# Mutations in a nanobody against a putative pterin-4-alpha-carbinolamine dehydratase

The target was the putative pterin-4-alpha-carbinolamine dehydratase of Ephemeroptericola cinctiostellae.

Target sequence: MVDVSDELKNSVECLSGWDHDVLFSMIHKTFVFKNFNQAFGFMTRVALYAEQVNHHPDWRNAWNTVHVILTTVDVGGLTIKDVAMAEFMDGVHSQIQAF

Starting nanobody (VHH), numbered sequentially rather than by an antibody scheme: QVQLQESGGGLVQAGGSLRLSCAASGSISSIDAMGWYRQAPGKQREFVAISMIVRIKIAGSVKGRFTISRDNAKNTVYLQMNSLEPEDTAVYYCNVLTPTGKYWGQGTQVTVSA

Backbone model:
């Protein structure tokens, strides 16, 4: 999959709370939770999705915080898979915070 | 604040090699990515390579010739540039991403003569 359109650029810019690094063709966001259990639960739910769609984030966890970089390495840029992953992560984060 | 210092640039003949270094100092809790871009006179900035949290990206134009590595203990990223061509002539800039901000270096000149 390749980064081919203004439609992709617009989708990326509609993401809330994600920083778009145009020069390196990646997006990143830091997620903060109440505790480790929530952060790990977030990562577990995202990991299941990542395997289902065969697209995986570049990320790390420290305590209650998850640092995320999304990009599609084999095409050297962003793809719709990165946007879909970001939206999924935002949804999971929102669901965890509602409790 | 984070300060970045690039080094290792210079003049080299085509076919030669250079190794660039960029050391980050200051108030650093963690670094998520370190990388390089370049800009030749009259041209737009061009991505070269980046070392992210786990993975790397290398621009197609330099793949196979340039490699990137990182020493996390020293907060330092390296760009090994082999088989240099005159088209690689540019100022090379270090870029660092932390959880709280992005930082850029002052650049180091690389000049490749025919």
């Amino acid at each position: 999959m390749v980064d081919v359109s203004d439609e992709l650029k617009n989708s990326v810019e509609c993401l809330s709370g994600w920083d778009h690094d145009v020069l390196f063709s990646m997006i990143h966001k830091t997620f903060v939770f109440k505790n480790f259990n929530q952060a790990f639960g977030f990562m577990t739910r995202v990991a299941l999705y990542a395997e289902q769609v065969n697209h995986h984030p570049d990320w790390r966890n420290a305590w209650n915080t998850v640092h995320v970089i999304l990009t599609t390495v084999d095409v050297g840029g962003l793809t719709i898979k990165d946007v879909a992953m970001a939206e999924f992560m935002d949804g999971v984060h929102s669901q965890i915070q509602a409790f | 604040q984070v300060q970045l210092q690039e080094s290792g640039g210079g003049l080299v003949q085509a076919g030669g090699s250079l190794r660039l270094s960029c050391a980050a100092s200051g108030s650093i809790s963690s670094i998520d990515a370190m990388g390089w871009y370049r800009q030749a006179p009259g041209k737009q900035r061009e991505f070269v390579a980046i070392s992210m949290i786990v993975r790397i990206k290398i621009a197609g134009s330099v793949k196979g010739r340039f490699t990137i590595s990182r020493d996390n203990a020293k907060n330092t990223v390296y760009l090994q540039m082999n088989s240099l061509e005159p088209e690689d002539t540019a100022v090379y800039y270090c870029n660092v991403l932390t959880p709280t901000g992005k930082y850029w270096g002052q650049g180091t000149q690389v000049t490749v003569s025919a």

All structures and binding changes were computational predictions, and none was measured in the lab.

## Variant 1: Val54Thr

Val54Thr, applied to the starting nanobody, yielded a tighter predicted binder. In CDR2, Val54 had made a backbone hydrogen bond to target Asp58. Threonine kept it and added a side-chain bond to the same residue, although binder Arg55 lost its backbone bond there. A hydroxyl on a valine-sized side chain probably suited this acidic neighbour. The variant became the parent sequence.

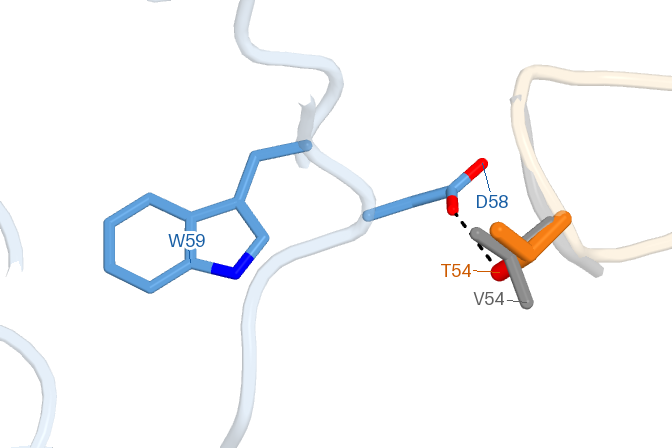
Val54Thr beside target Asp58 and Trp59, with the old side chain gray, the new one orange and target residues blue. Each close-up shows one of several predicted models, with close polar atoms joined by dashes; the text counts only contacts that most of the models share.

## Variant 2: Ile53Phe

The Ile53Phe variant was assessed, and its predicted binding was weaker than the parent's. Ile53 in CDR2 lay against target Asp58, Trp59, Arg60, His67 and Ile69, with a backbone hydrogen bond to Asp58. Phenylalanine preserved all of this, but binder Met52 lost contact with target Met26. The larger ring may have shifted the loop.

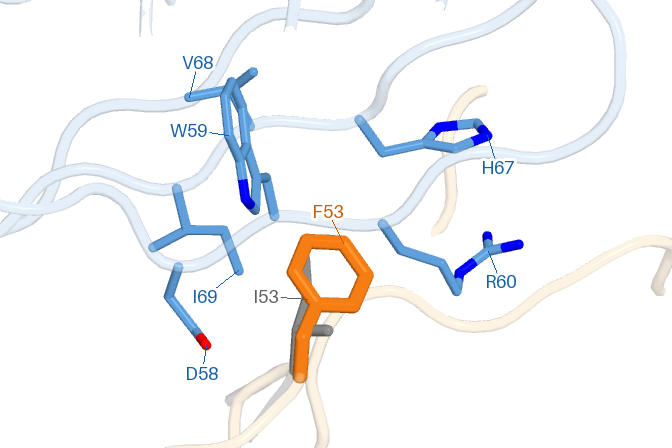
Ile53Phe among target Asp58, Trp59, Arg60, His67 and Ile69.

## Variant 3: Arg55Ser + Lys102Ser

Relative to the parent sequence, Arg55Ser + Lys102Ser made the predicted interaction far weaker. Arg55 in CDR2 had hydrogen-bonded to the backbone of target His56 and Pro57, while Lys102 in CDR3 formed salt bridges with target Asp19 and Asp21. The mutant could not be placed reliably on the target. Short, neutral serines presumably could not replace those interactions, but neither mutation was tested alone.

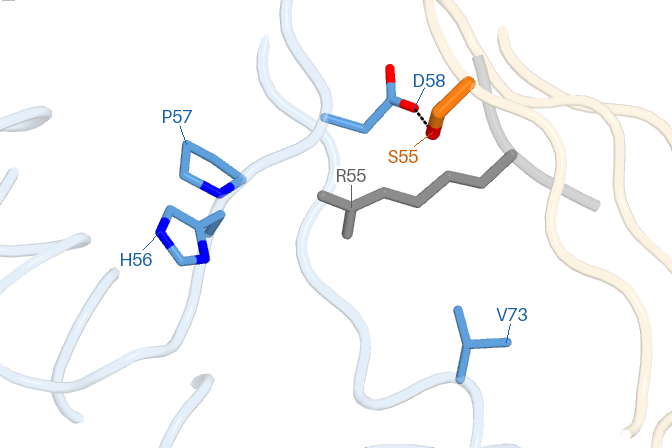
Arg55Ser near target His56, Pro57, Asp58 and Val73.

## Variant 4: Ile53Tyr + Thr54Arg

Ile53Tyr + Thr54Arg yielded a much looser predicted binder than the parent. Both original CDR2 residues had hydrogen-bonded to target Asp58, and Ile53 also rested on the surrounding strands. No dependable complex emerged to show new contacts. Crowding by two large side chains and loss of the threonine hydroxyl were both plausible causes.

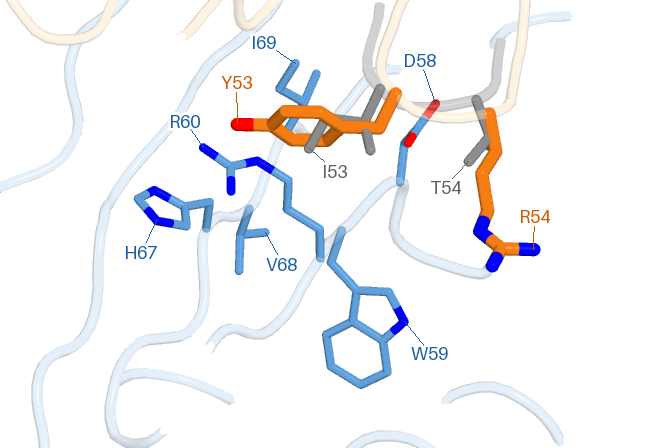
Ile53Tyr + Thr54Arg with target Asp58, Trp59, Arg60, His67 and Ile69.

## Variant 5: Lys57Met

For Lys57Met, computed binding was on par with that of the parent sequence. Lys57 in CDR2 had hydrogen-bonded to target Thr71 and the backbone of Phe24 and Ser25. Methionine instead leaned on target Ser25, Thr71 and Gly76. Some packing on target Phe24 and Met26 disappeared, while new contacts, including a hydrogen bond from binder Tyr37 to target Asp21, may have compensated. The mutation was not kept.

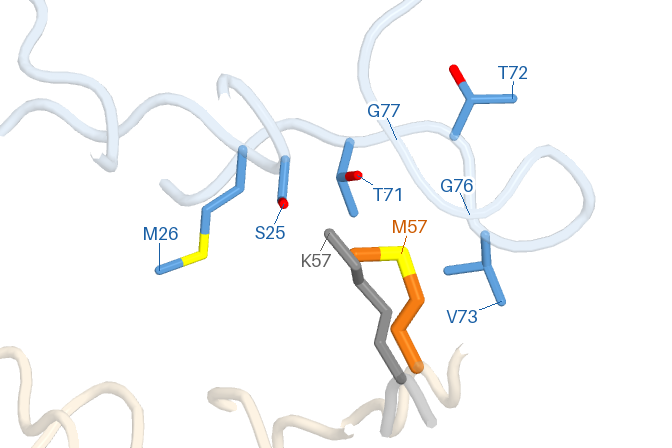
Lys57Met near target Ser25, Thr71, Val73 and Gly76.

## Variant 6: Ile53Val

Compared with the parent, Ile53Val greatly weakened the modelled interaction. Valine is only one carbon smaller than isoleucine, yet the binder no longer had a well-defined position on the target. Together with the phenylalanine result, this suggested that the patch around target Trp59 and Ile69 needed a particular size and shape as well as hydrophobicity.

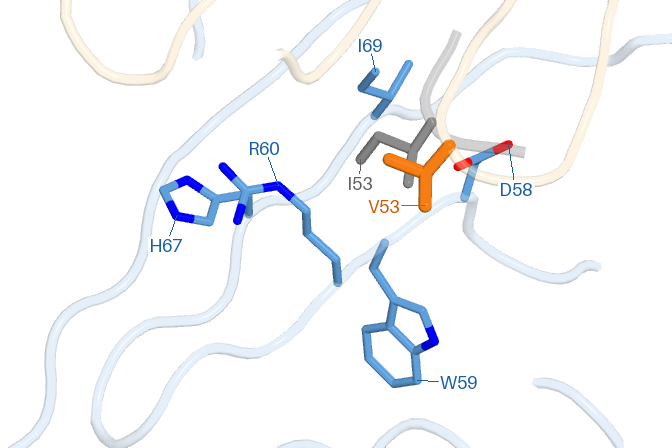
Ile53Val with target Asp58, Trp59, Arg60, His67 and Ile69.

## Variant 7: Ser30Ile

Ser30Ile, applied to the parent, yielded a tighter predicted binder. Ser30 in CDR1 had hydrogen-bonded to target Arg60, whereas isoleucine packed against it. Arginine offers a hydrocarbon stem as well as a charged tip, which may explain why a nonpolar partner suited it. The gain came although binder Ile53 lost contact with target His67 and binder Lys102 lost its salt bridge to target Asp19. Ser30Ile joined Val54Thr in the parent sequence.

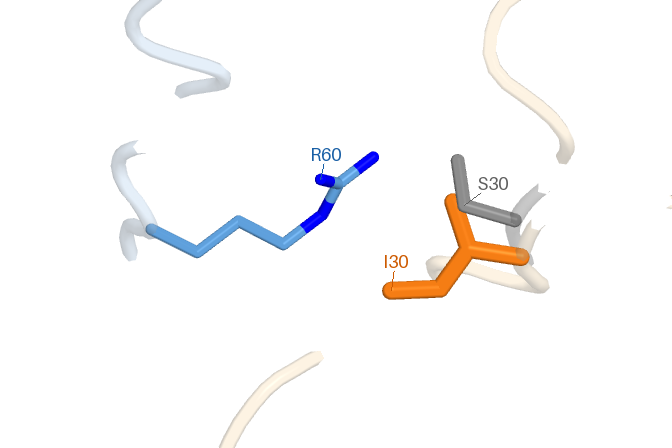
Ser30Ile beside target Arg60.

## Variant 8: Ile53Tyr

Ile53Tyr was assessed alone, and its predicted binding was far weaker than the parent's. Tyrosine retained the isoleucine's contacts and also reached target His67. However, binder Asp32 lost its salt bridge to target Arg60, and binder Pro99 came away from His67. As with phenylalanine, the ring seemed to be accommodated at the expense of other contacts.

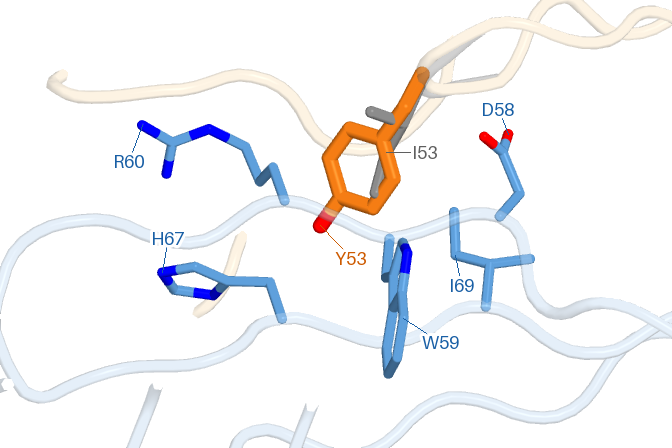
Ile53Tyr among target Asp58, Trp59, Arg60, His67 and Ile69.

## Variant 9: Gly35Tyr

Relative to the parent sequence, Gly35Tyr made the computed interaction much weaker. Gly35 in CDR1 had only grazed target Phe24, while tyrosine pressed against Phe24 and Met26. Despite other gains, binder Asn95 lost contact with Phe24, and binder Lys57 stopped packing against target Thr71. The space left by glycine may have been needed to seat the target's ring.

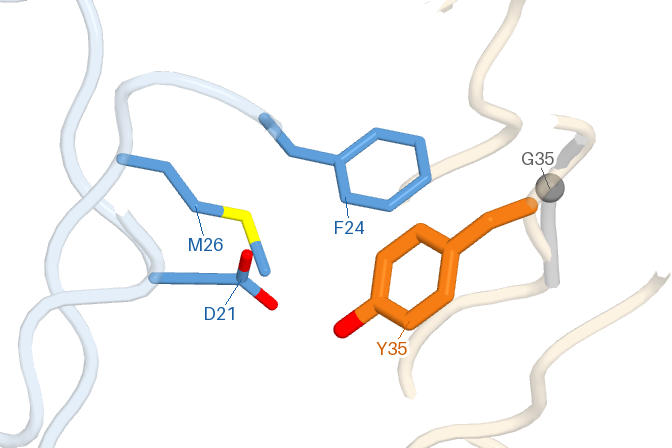
Gly35Tyr near target Asp21, Phe24 and Met26.

## Variant 10: Ile50Phe

Ile50Phe yielded a far looser predicted binder than the parent. Ile50 in CDR2 had touched both Phe24 and Met26 of the target, but phenylalanine kept only Met26. Binder Phe47, Lys57 and Asn95 also lost their contacts with Phe24, suggesting that the added bulk displaced it. New contacts with target Asp21 and Ile69 did not make up the difference.

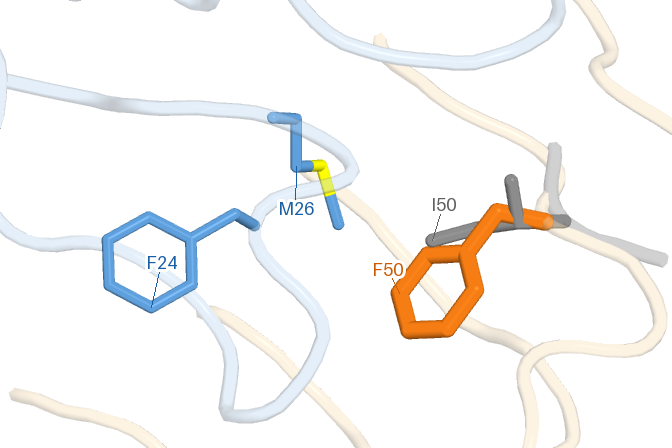
Ile50Phe beside target Phe24 and Met26.

## Variant 11: Gly35Glu

For Gly35Glu, modelled binding was weaker than that of the parent sequence. Where glycine had made almost no contact, glutamate hydrogen-bonded to target Ser25 but brought its negative charge close to target Asp21. Binder Phe47, Ile50 and Lys57 lost contacts with target Phe24. Repulsion may have contributed, although neutral tyrosine had fared worse, so lack of room was the likelier shared cause.

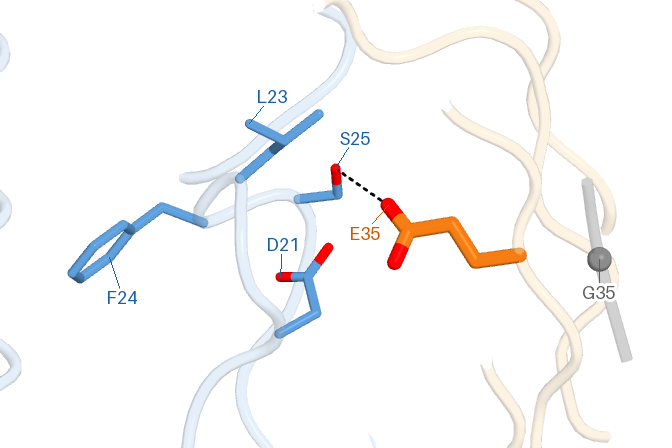
Gly35Glu with target Asp21, Leu23, Phe24 and Ser25.

## Variant 12: Ile53Leu + Arg55Ser

Against the parent, Ile53Leu + Arg55Ser made the predicted interaction far weaker. Leucine changed the branching of the side chain facing target Trp59 and Ile69, and serine removed an arginine that had engaged target Asp58 and the His56 backbone. No trustworthy binding geometry resulted, and the loss could not be assigned to either CDR2 mutation.

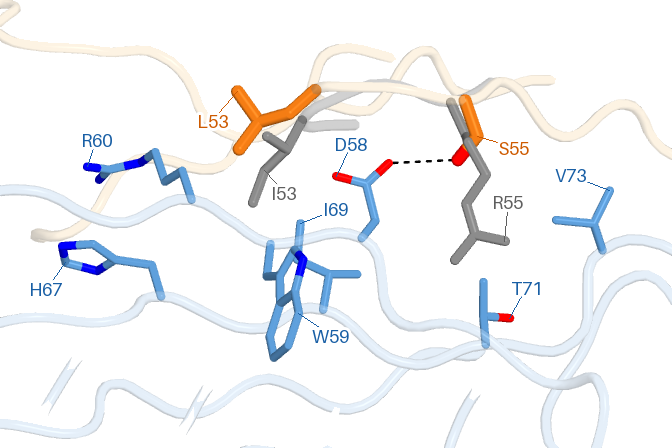
Ile53Leu + Arg55Ser near target Asp58, Trp59, Arg60, Ile69 and Val73.

## Variant 13: Lys57Asn

Lys57Asn, applied to the parent sequence, yielded a looser predicted binder. Asparagine kept the hydrogen bond to target Thr71 and the contact with Gly76, but not the bonds to the Phe24 and Ser25 backbone. Methionine had shed those bonds without penalty, so they were unlikely to be the whole explanation. Binder Ile50 also parted from target Phe24 and Met26, and binder Phe47 from Phe24, which may have mattered more.

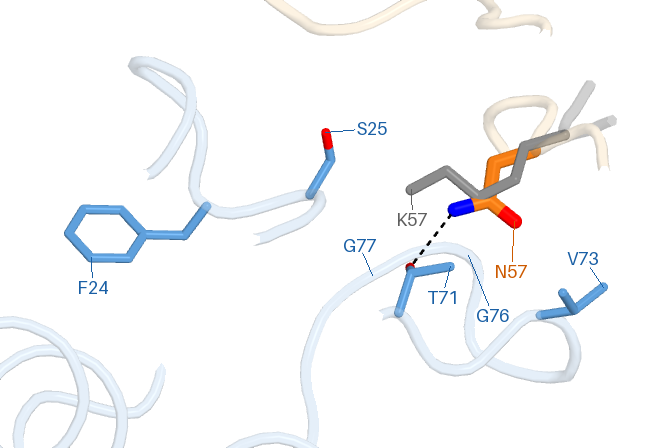
Lys57Asn with target Phe24, Ser25, Thr71 and Gly76.

## Variant 14: Asp32Leu + Lys57Ala

The Asp32Leu + Lys57Ala variant was assessed, and its predicted binding was stronger than the parent's. In CDR1, position 32 exchanged a salt bridge with target Arg60 for packing against target His67. Ala57 gave up the lysine's hydrogen bonds and touched target Phe24, which also gained binder Tyr37 and Met52 as partners while losing Asn95.

Better nonpolar packing apparently outweighed the lost polar contacts, though neither mutation could be credited separately. Both were carried into the parent sequence.

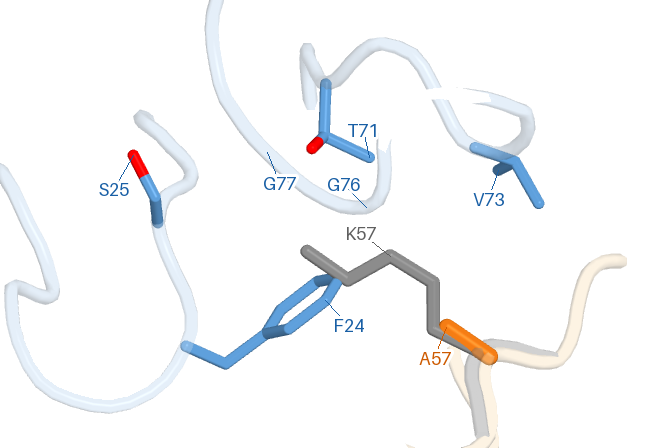
Lys57Ala near target Phe24, Ser25, Thr71 and Gly76.

## Variant 15: Leu97Ala

Relative to the new parent, Leu97Ala made the modelled interaction weaker. Leu97 in CDR3 had rested on target His28, which alanine scarcely reached. Binder Leu32 picked up His28, and other contacts appeared at target Met26 and Asp21, but these seemingly could not replace the longer side chain.

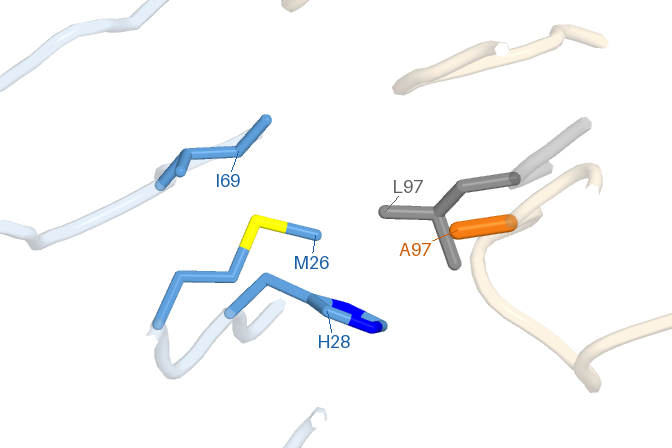
Leu97Ala beside target Met26, His28 and Ile69.

## Variant 16: Ile30Ser + Ile53Tyr

Ile30Ser + Ile53Tyr yielded a much looser predicted binder than the parent. Ile30 had covered target Arg60 and His67, and Ile53 had also touched Arg60. With both replaced, the arrangement of the complex was uncertain. The pair reversed a favorable mutation and repeated an unfavorable one, so both probably contributed.

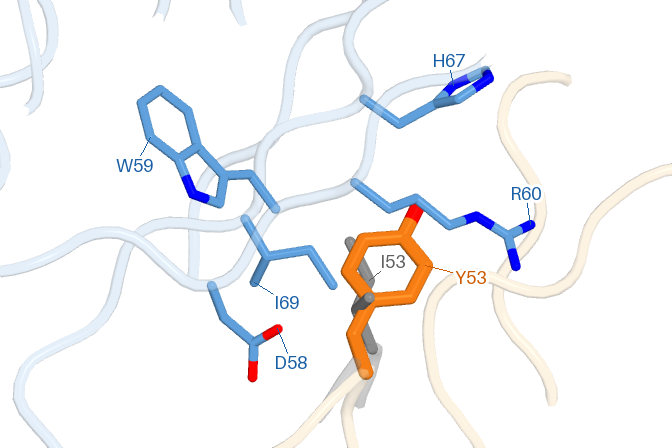
Ile53Tyr with target Asp58, Trp59, Arg60, His67 and Ile69.

## Variant 17: Ile56Val

For Ile56Val, computed binding was on par with that of the parent sequence. Either side chain at this CDR2 position only brushed target Val73, so removing a carbon probably changed little at the interface. Isoleucine was retained.

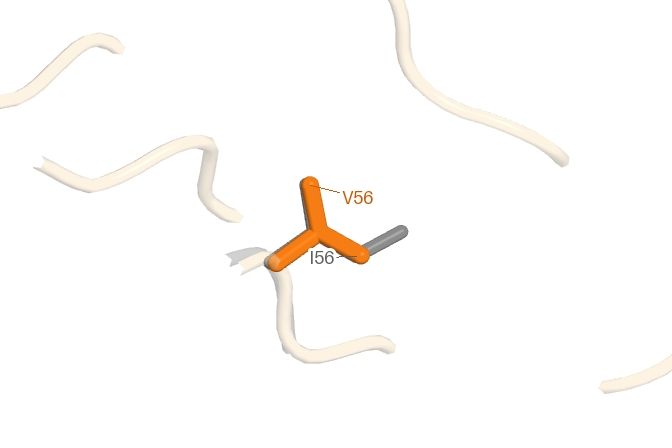
Ile56Val, with no target residue close enough to be drawn.

## Variant 18: Ile53Lys + Asn95Leu

Compared with the parent, Ile53Lys + Asn95Leu made the predicted interaction far weaker. Ile53 had been closely packed against the target's strands, whereas Asn95 in CDR3 made only marginal contact with target Asp21. No reliable complex was obtained. A charge at the sensitive position 53 was the likelier cause, but Asn95Leu was not tested alone.

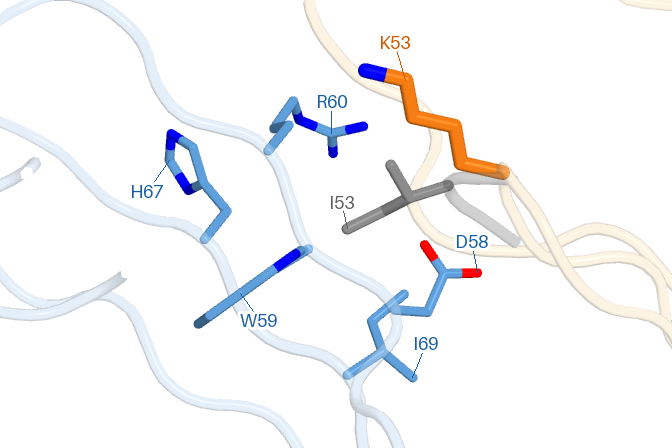
Ile53Lys among target Asp58, Trp59, Arg60, His67 and Ile69.

## Ser30Ile + Asp32Leu + Val54Thr + Lys57Ala

The best design was variant 14, which carried these four mutations. Its predicted binding was far stronger than that of the starting nanobody, and its interface was modelled with confidence.

Final sequence: QVQLQESGGGLVQAGGSLRLSCAASGSISIILAMGWYRQAPGKQREFVAISMITRIAIAGSVKGRFTISRDNAKNTVYLQMNSLEPEDTAVYYCNVLTPTGKYWGQGTQVTVSA

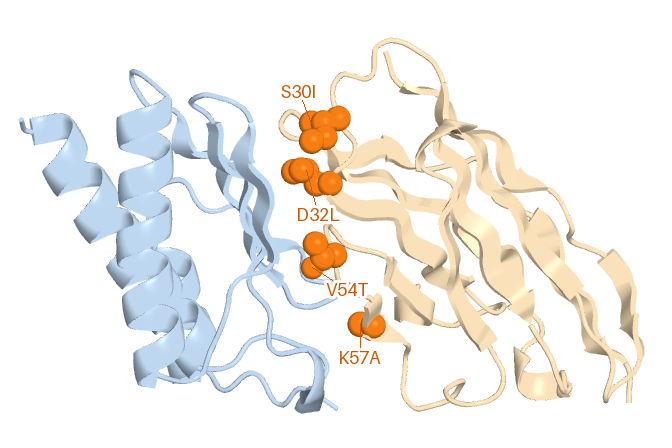
The whole final complex, with the target pale blue, the binder pale orange and side chains that differ from the start as orange spheres.

## What the predictions favored

The predictions favored a CDR2 fitted closely to the target strand from Asp58 to Arg60. Binder position 53 preferred isoleucine over both smaller and aromatic replacements, and position 54 benefited from a threonine able to hydrogen-bond to target Asp58. Binder Arg55 bonded to the adjacent target backbone and seemed worth keeping, although it was only replaced alongside other mutations.

Elsewhere, nonpolar packing was favored. Binder Ile30 and Leu32 together covered target Arg60 and His67, and binder Leu97 supplied the length to reach target His28. Binder Tyr37, Phe47, Ile50, Met52 and Ala57 surrounded target Phe24. The support for Leu32 and Ala57 applied only to the pair.

On these predictions, the changes to avoid were aromatic rings at binder positions 50 and 53, bulky or acidic replacements for Gly35, asparagine at 57, and shortening of Ile53 or Leu97.